A proline on a surface loop, with a leucine beside it, marks the middle of the binding site on this target, a transcription elongation factor GreA/GreB C-terminal domain-containing protein from Pseudobdellovibrionaceae.

The target sequence is: MDKRKIIKAMIEQLENDLMSLKEAARATYEAATHEESKPENEYDTRGLEAAYLAGAQAKRAAKIDEILSLFRHVEIKTFNAKDAISSTALVELKLKSKNILALLMPLGGGVSLSYEGRTIQIVTPASVLGESLLGLHAGDIAEVEVGDKVQEYQILSVS

The starting design, an 86-residue minibinder, is: SKHKEIAEILIEIREELEKKTKKLTNPFLKEEAEKLVKLIKKLIKRLEKIIESGDDEEAEKLIKKIIPALIVLMQLVYYAPEEERQ

Modelled complex:
């Protein structure tokens, strides 16, 4: 699995998401301004609601723009078994019988990509799982507290 | 002690990066950086307590976690876009 190709695919997915959000925001704004031009426009609340929705879509687009900016500039590090998990590490985890692919990035928590039949999740260092992974190595166990219980993630590989 | 000297260096780096975080203008970048500052402060407080108790093994584990967290914080504060400049 080629990490540079994975990050490129994530950038392409985010670029497509950004384009779709921009199109939706424009369509919402156009609908709001079209309705406001009618002679009996007693529906000022409709225009305000459409403007609010366009603003929310613009905020989401700005967030994707920031993630893209970081992903395009971050230095991609190659990890071996002696390297401690840090930014840009691709980590394969096992929780009970489930295998998870996590890409540790400074930004973009919650973004996922389907790549070559596998799902890859962005994990940030400030997240519960990201915090537990920092500084560990392949073969270690990452312990994550969920409520009163501790989940144990086996670190199968780091690349 | 060696671990106390390391902790003092980590505190100085965190304080500098916290100042830069407060100056960030991008709200999403600032929010993520502030979360990481909070985490690093928590880990350093725990490190200081562990150093006082003399548990060198646990101190080493905390240091190995704090350093990568500081590196990520540096990536957030130094990769800020400069598009606000006109």
């Amino acid at each position: 699995m080629d990490k540079r190709k994975i990050i490129k695919a994530m950038i392409e997915q985010l670029e497509n998401d950004l384009m779709s959000l921009k199109e939706a925001a424009r369509a919402t704004y156009e609908a709001a301004t079209h309705e406001e031009s009618k002679p009996e426009n007693e529906y000022d609340t409709r225009g305000l609601e459409a403007a609010y929705l366009a603003g929310a879509q613009a905020k989401r687009a700005a967030k994707i723009d920031e993630i893209l900016s970081l992903f395009r500039h971050v230095e991609i590090k190659t990890f071996n078994a002696k390297d401690a998990i840090s930014s840009t590490a691709l980590v394969e985890l096992k929780l009970k019988s489930k295998n998870i692919l996590a890409l540790l990035m400074p930004l973009g928590g919650g973004v996922s990509l389907s790549y070559e039949g596998r799902t890859i999740q962005i994990v940030t260092p400030a997240s519960v799982l990201g915090e537990s992974l920092l500084g560990l190595h392949a073969g270690d166990i990452a312990e994550v507290e969920v409520g009163d219980k501790v989940q144990e993630y086996q670190i199968l590989s780091v690349s | 002690s060696k671990h106390k000297e390391i902790a003092e260096i980590l505190i100085e780096i965190r304080e500098e990066l916290e100042k830069k975080t407060k100056k960030l203008t991008n709200p999403f970048l600032k929010e993520e950086a502030e979360k990481l500052v909070k985490l690093i402060k928590k880990l350093i407080k725990r490190l200081e307590k562990i150093i006082e108790s003399g548990d060198d093994e646990e101190a080493e584990k905390l240091i190995k976690k704090i350093i990568p967290a500081l590196i990520v914080l540096m990536q957030l504060v130094y990769y800020a876009p400069e598009e606000e400049r006109q």

Nothing here is measured; every structure and outcome is a computed prediction.

The binder meets the target mainly through its second and third helices. Helix 2 runs from the target's Lys63 past Leu107 to Glu131, while helix 3 crosses the target's Leu134, Pro106 and Leu70. All mutations are in the binder, and each mutant is built on and compared with the baseline, the best design so far.

The first mutant is Gln75Tyr/Pro81Asn, in helix 3. Gln75 hydrogen-bonds to target Ser87 and rests on target Pro106, while Pro81 only grazes target Glu66. The result is a large loss of predicted affinity. No reliable binding arrangement emerges, perhaps because the bulkier tyrosine cannot reproduce the glutamine's hydrogen bond, though either mutation could be responsible.

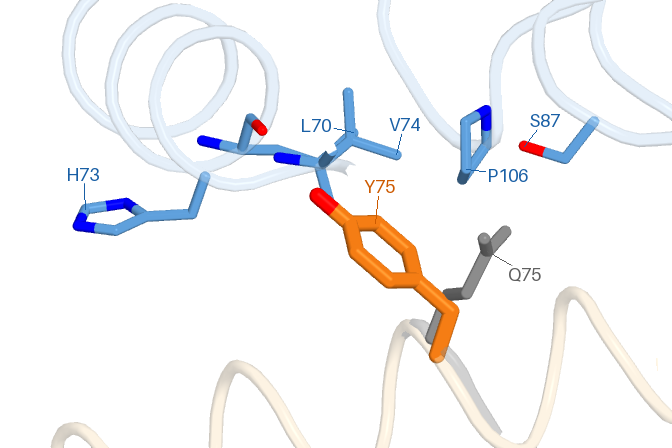
Gln75Tyr is overlaid on the baseline pose, with the old side chain gray, the new one orange, and target Leu70, His73, Val74, Ser87 and Pro106 blue. These views use one predicted model apiece and draw its polar contacts as dashes; only those that persist from model to model count as bonds in the text.

Phe28Thr/Gln75Arg changes the same glutamine along with Phe28 of helix 2, which lies against target Ala62 and Lys63. For this pair, predicted binding is much lower. The binder cannot be placed with confidence. Threonine offers far less packing surface than phenylalanine, and arginine may be too long for the bond to target Ser87.

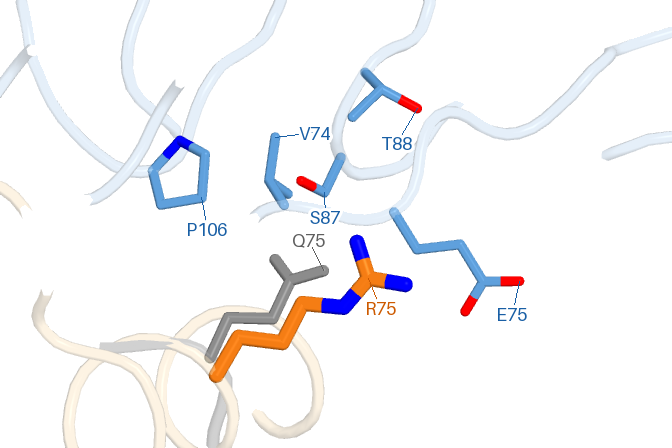
Gln75Arg is overlaid on the baseline pose beside target Val74, Glu75, Ser87, Thr88 and Pro106.

Phe28Gln/Glu32Leu replaces that phenylalanine and, one turn along, the glutamate that leans on target Leu107. The modelled interaction loses much of its strength against the baseline. The new contacts are uncertain, but with Gln75 untouched, this end of helix 2 appears to matter in itself.

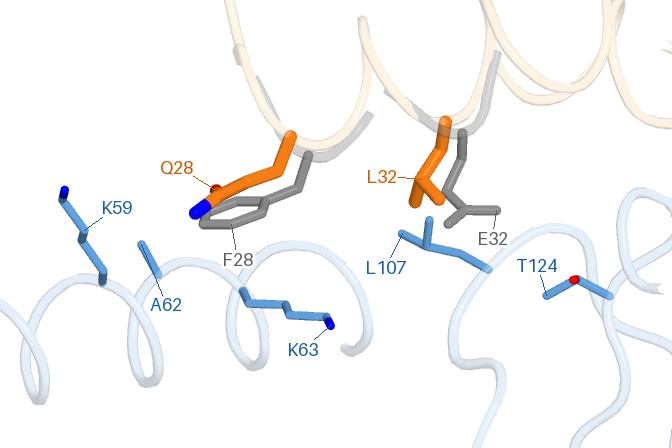
Phe28Gln/Glu32Leu is overlaid on the baseline pose near target Lys59, Ala62, Lys63, Leu107 and Thr124.

Leu43Phe/Val72Ser alters a helix 2 leucine that just reaches target Glu131 and a helix 3 valine seated on target Pro106 and Pro125. The predicted interface is plausibly more stable, and this mutant becomes the baseline. Phe43 lies against target Glu131, and Ser72 hydrogen-bonds to target Ser87 while still touching Pro125. Elsewhere, binder Leu36 reaches target Ala126, and binder Tyr79 hydrogen-bonds to target Glu66. Fuller packing, the new polar contacts or both may account for the gain.

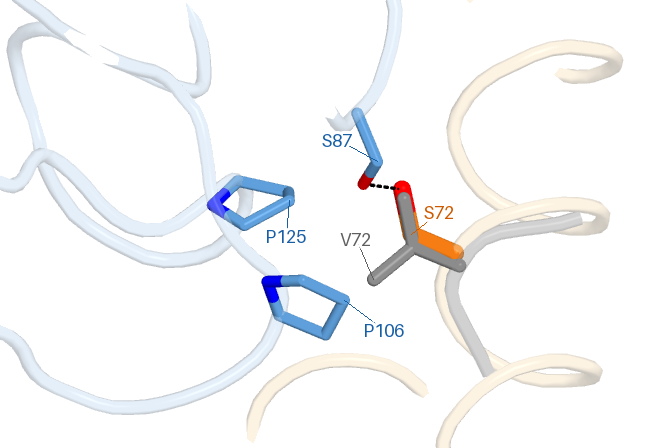
Val72Ser is shown with target Ser87, Pro106 and Pro125.

In Glu32Val/Gln75Trp, the outgoing glutamate touches target Leu107 and Thr124, and the glutamine meets target Val74, Pro106 and Ser87. Predicted affinity falls sharply. The binder docks differently, with Val32 on target Tyr29 and Ala58, and Trp75 on target Lys59. The relocation suggests that the original site accommodates this pair poorly.

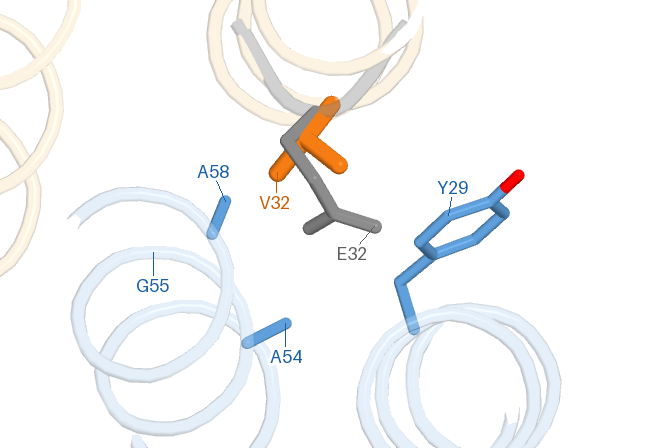
Glu32Val is shown with target Tyr29, Ala54, Gly55 and Ala58, the old binder overlaid on the mutant's pose.

Phe28Leu/Leu29Lys changes neighbours on helix 2, where Phe28 covers target Lys59, Ala62 and Lys63, and Leu29 touches target Glu66. Computed binding is far lower, and no dependable pose is found. Lysine could in principle pair with that glutamate, but the patch may depend more on the nonpolar surface of the original pair.

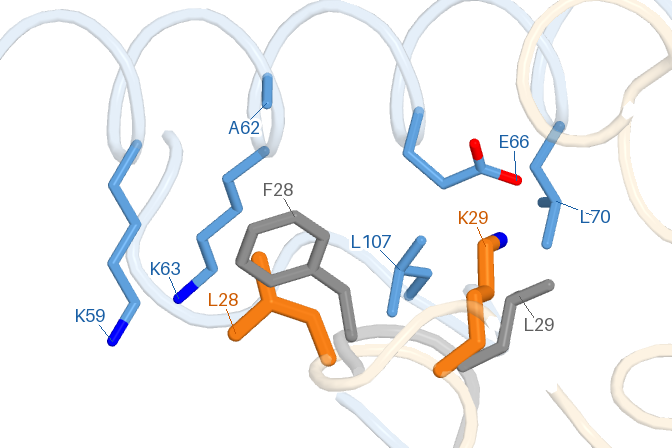
Phe28Leu/Leu29Lys is overlaid on the baseline pose among target Lys59, Ala62, Lys63, Glu66, Leu70 and Leu107.

Lys64Phe/Ser72Gln replaces a helix 3 lysine that skims target Gly135 and the serine bonded to target Ser87. The predicted interaction is much weaker than the baseline's, and its geometry is unresolved. Position 72 has accepted the compact valine and serine, so glutamine may crowd it, although Phe64 could also contribute.

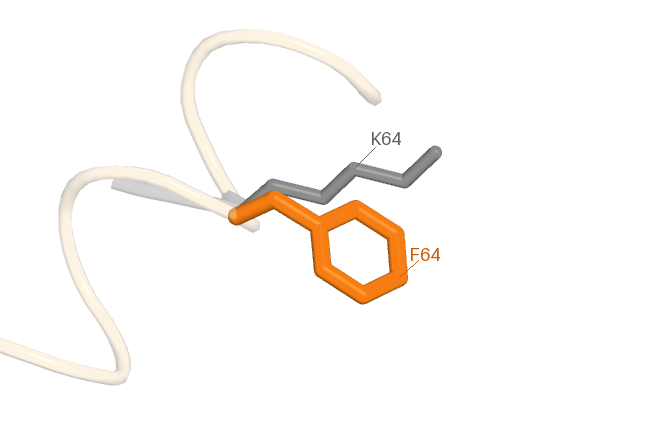
Lys64Phe is overlaid on the baseline pose, with no target residue near enough to draw.

Lys42Tyr/Leu76Ile changes a helix 2 lysine salt-bridged to target Glu131 and a helix 3 leucine resting on target Pro106 and Leu107. The modelled interface is plausibly as stable as before, and neither mutation is kept. Tyr42 makes no lasting contact, while Ile76 retains the leucine's partners. Binder Phe28 trades target Ala62 for Glu66, Ile67 and Leu107, and binder Tyr79 loses its bond to target Glu66. The salt bridge may be dispensable, or the repacking may offset its loss.

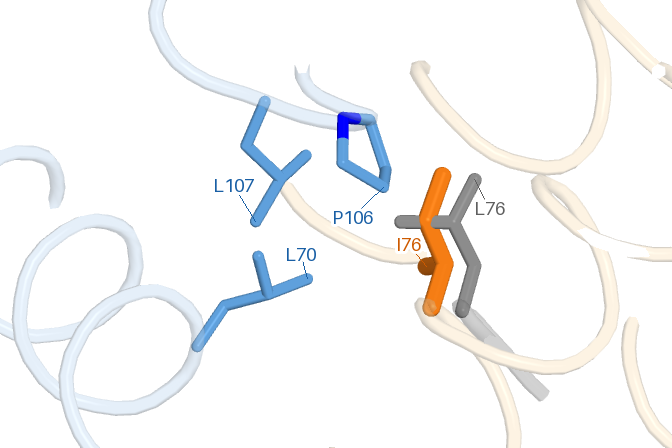
Leu76Ile is shown with target Leu70, Pro106 and Leu107.

Pro68Ala/Tyr79Leu lies within helix 3. Pro68 sits on target Ser86 and Leu134, while Tyr79 hydrogen-bonds to target Glu66 and Ser69 and lies along target Ser69, Leu70 and His73. The mutant brings a large gain in predicted affinity and becomes the baseline.

Ala68 keeps the proline's partners, and Leu79 rests on target Ser69 and Leu70. Binder Lys64 now reaches target His137, and binder Ser72 exchanges its bond to target Ser87 for contact with Pro106. Proline lacks the backbone amide hydrogen that a helix uses, so alanine may steady helix 3, and leucine may suit target Leu70 well. Whichever matters more, the gain comes despite lost interface hydrogen bonds.

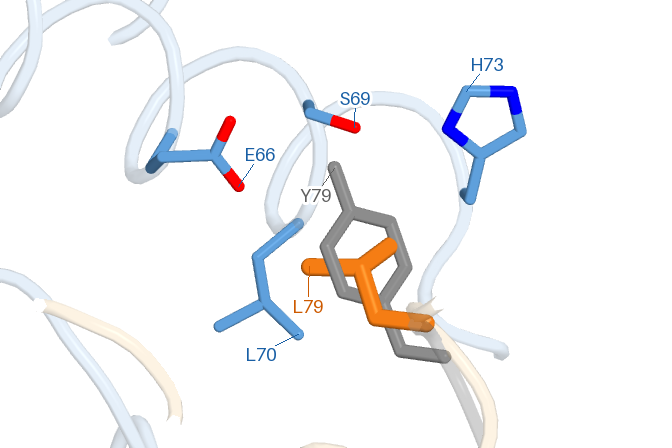
Tyr79Leu is shown with target Glu66, Ser69, Leu70 and His73.

Leu36Ala/Ala69Glu replaces the helix 2 leucine covering target Pro125 and Ala126, and a helix 3 alanine at the fringe of target Leu134. Binding is predicted to be much lower, with no trustworthy placement. Shortening the leucine probably leaves a gap, and glutamate may bring an unpaired charge into nonpolar surroundings.

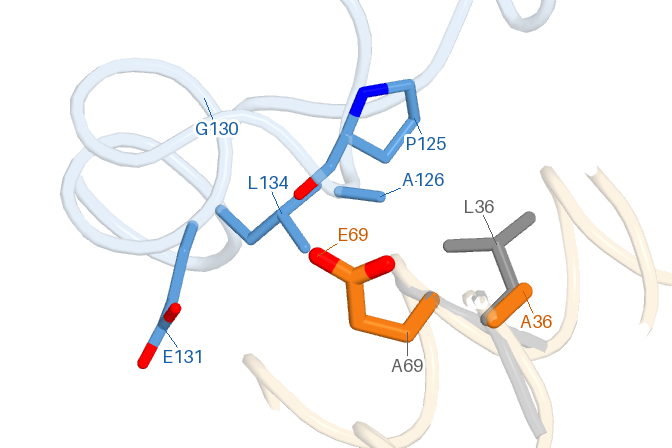
Leu36Ala/Ala69Glu is overlaid on the baseline pose beside target Pro125, Ala126, Gly130, Glu131 and Leu134.

Lys65Phe/Ala69Leu changes the same alanine together with Lys65, which lies along target Leu134 and hydrogen-bonds to the backbone of target Glu131, Ser132 and Leu134. The computed interaction loses a great deal of strength, and the pose is uncertain. Lysine's ammonium group suits the free carbonyls where a target helix ends, and phenylalanine cannot supply those bonds. Leu69 may add crowding.

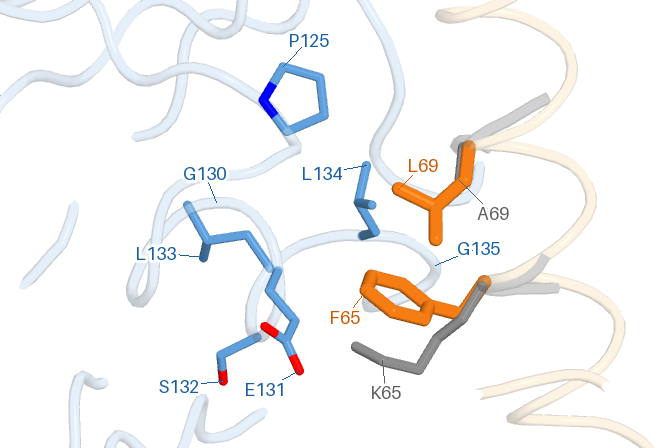
Lys65Phe/Ala69Leu is overlaid on the baseline pose beside target Pro125 and Gly130 through Gly135.

In Lys64Arg/Leu79Met, the original lysine touches target His137, and the leucine touches target Ser69 and Leu70. The predicted interface is about as stable as before, so the baseline stands. Both replacements keep those contacts, with Arg64 adding a hydrogen bond to the backbone of target Gly135 and Met79 reaching target Leu107. These positions seem to tolerate similar chemistry, but the added contacts bring no evident benefit.

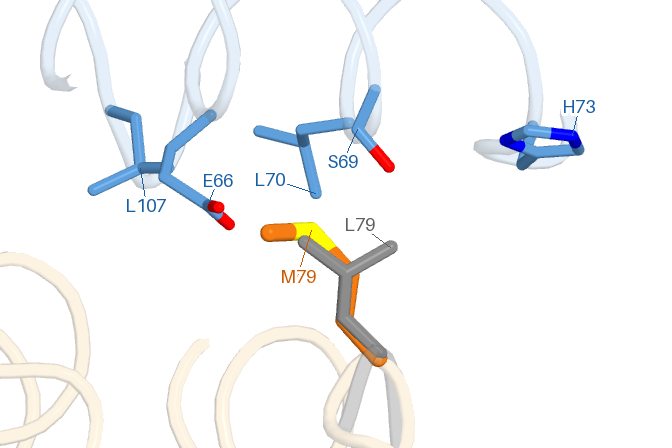
Leu79Met is shown with target Glu66, Ser69, Leu70, His73 and Leu107.

Ala69Val/Gln75Phe swaps the alanine bordering target Leu134 and the glutamine that engages target Ser87 and Pro106. Predicted affinity drops steeply. Val69 still hardly reaches the target, and Phe75 lies on target Val74, Ser87 and Pro106 without a hydrogen bond. Binder Phe28 again moves from target Ala62 to Glu66, Ile67 and Leu107. Covering the serine's hydroxyl without a partner may be costly, as may placing valine in the helix.

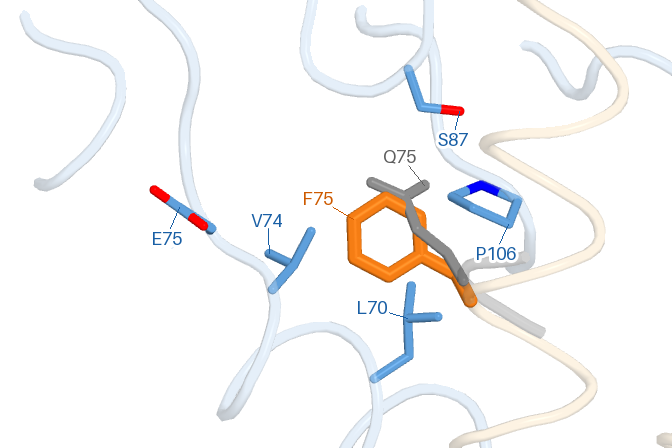
Gln75Phe is shown with target Leu70, Val74, Glu75, Ser87 and Pro106.

Leu76Ile/Pro81Glu revisits the leucine on target Pro106 and Leu107, now alongside a proline with no persistent target contact. For this mutant, predicted binding is higher, and both mutations join the baseline. Ile76 keeps the same partners, and Glu81 makes no steady contact either. Binder Phe28 makes the same move toward target Ile67, while binder Asn26 and Ser72 lose their packing against target Glu66 and Pro125, respectively.

The contacts do not explain the gain, since the Phe28 shift also accompanies neutral and unfavorable outcomes. Removing another helical proline may help, but that mutation is never tested alone.

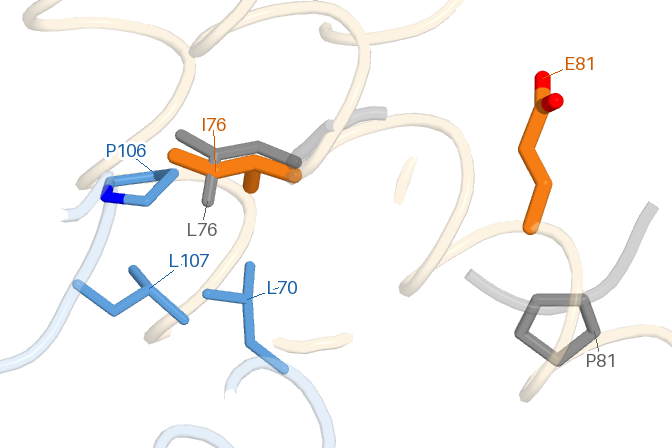
Leu76Ile/Pro81Glu is shown with target Leu70, Pro106 and Leu107.

Leu29Arg/Leu79Asn replaces one leucine lying on target Glu66 and Leu107 and another on target Ser69 and Leu70. The modelled interaction is far weaker than the baseline's, and no convincing complex forms. Polar side chains are probably poor cover for these target leucines.

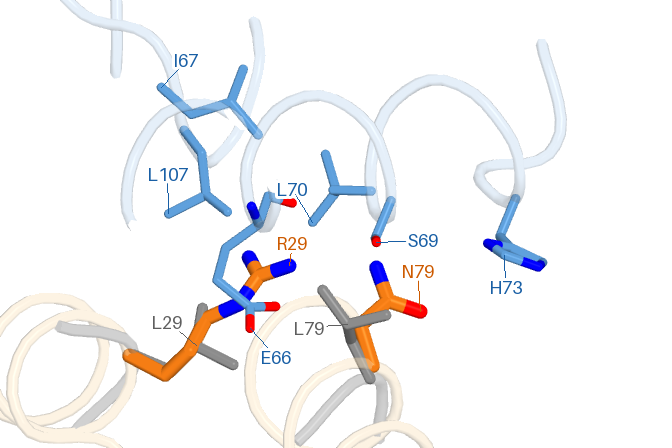
Leu29Arg/Leu79Asn is overlaid on the baseline pose among target Glu66, Ile67, Ser69, Leu70, His73 and Leu107.

Leu39Gly/Ala68Phe changes a helix 2 leucine against target Glu131 and the alanine on target Ser86 and Leu134. The interface is expected to be much less stable. Gly39 scarcely meets the glutamate, and Phe68 contacts target Ala84, Ser86 and Gly135. The binder shifts, parting its Lys35 from target Ala126 and its Lys64 from target His137, and breaking the bond from its Gln75 to target Ser87. The ring may act as a wedge, while glycine may loosen helix 2.

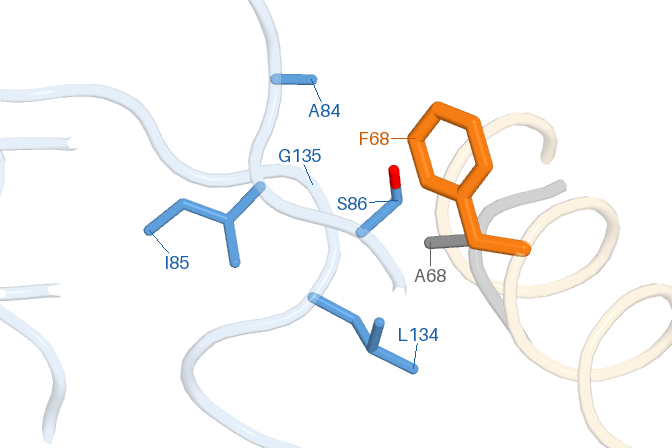
Ala68Phe is shown with target Ala84, Ile85, Ser86, Leu134 and Gly135.

The best design overall carries Leu43Phe/Pro68Ala/Val72Ser/Leu76Ile/Tyr79Leu/Pro81Glu. It is predicted to bind far better than the starting design, and its interface is modelled with confidence.

Its sequence is: SKHKEIAEILIEIREELEKKTKKLTNPFLKEEAEKLVKLIKKFIKRLEKIIESGDDEEAEKLIKKIIAALISLMQIVYLAEEEERQ

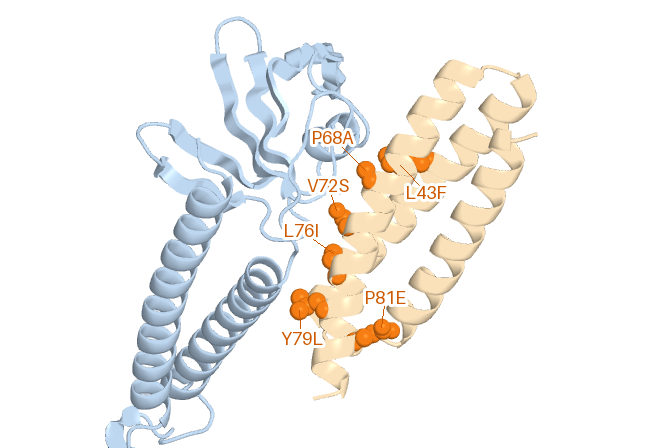
The final complex is shown with the target pale blue, the binder pale orange and the side chains that differ from the start as orange spheres.

The predictions favor a binder that covers the target's exposed leucines and prolines with nonpolar side chains, though the paired mutations make each position's role an inference. On helix 2, that means aromatic Phe28 and aliphatic Leu29 around target Leu107, Leu36 over target Pro125 and Ala126, and Leu39 and Phe43 alongside target Glu131. On helix 3, it means isoleucine or leucine at 76 against target Pro106 and Leu107, and leucine or methionine at 79 against target Leu70.

The polar contacts most worth keeping appear to be binder Lys65 to the target backbone around Ser132, and binder Gln75 to target Ser87. The predictions also favor small residues at binder positions 68, 69 and 72, and a helix 3 without prolines at 68 and 81. They disfavor designs that put aromatics or arginine at 75, add bulk at those small positions, give up the ring at 28, place a positive charge at 29, or trim away the leucine side chains at 36 and 39.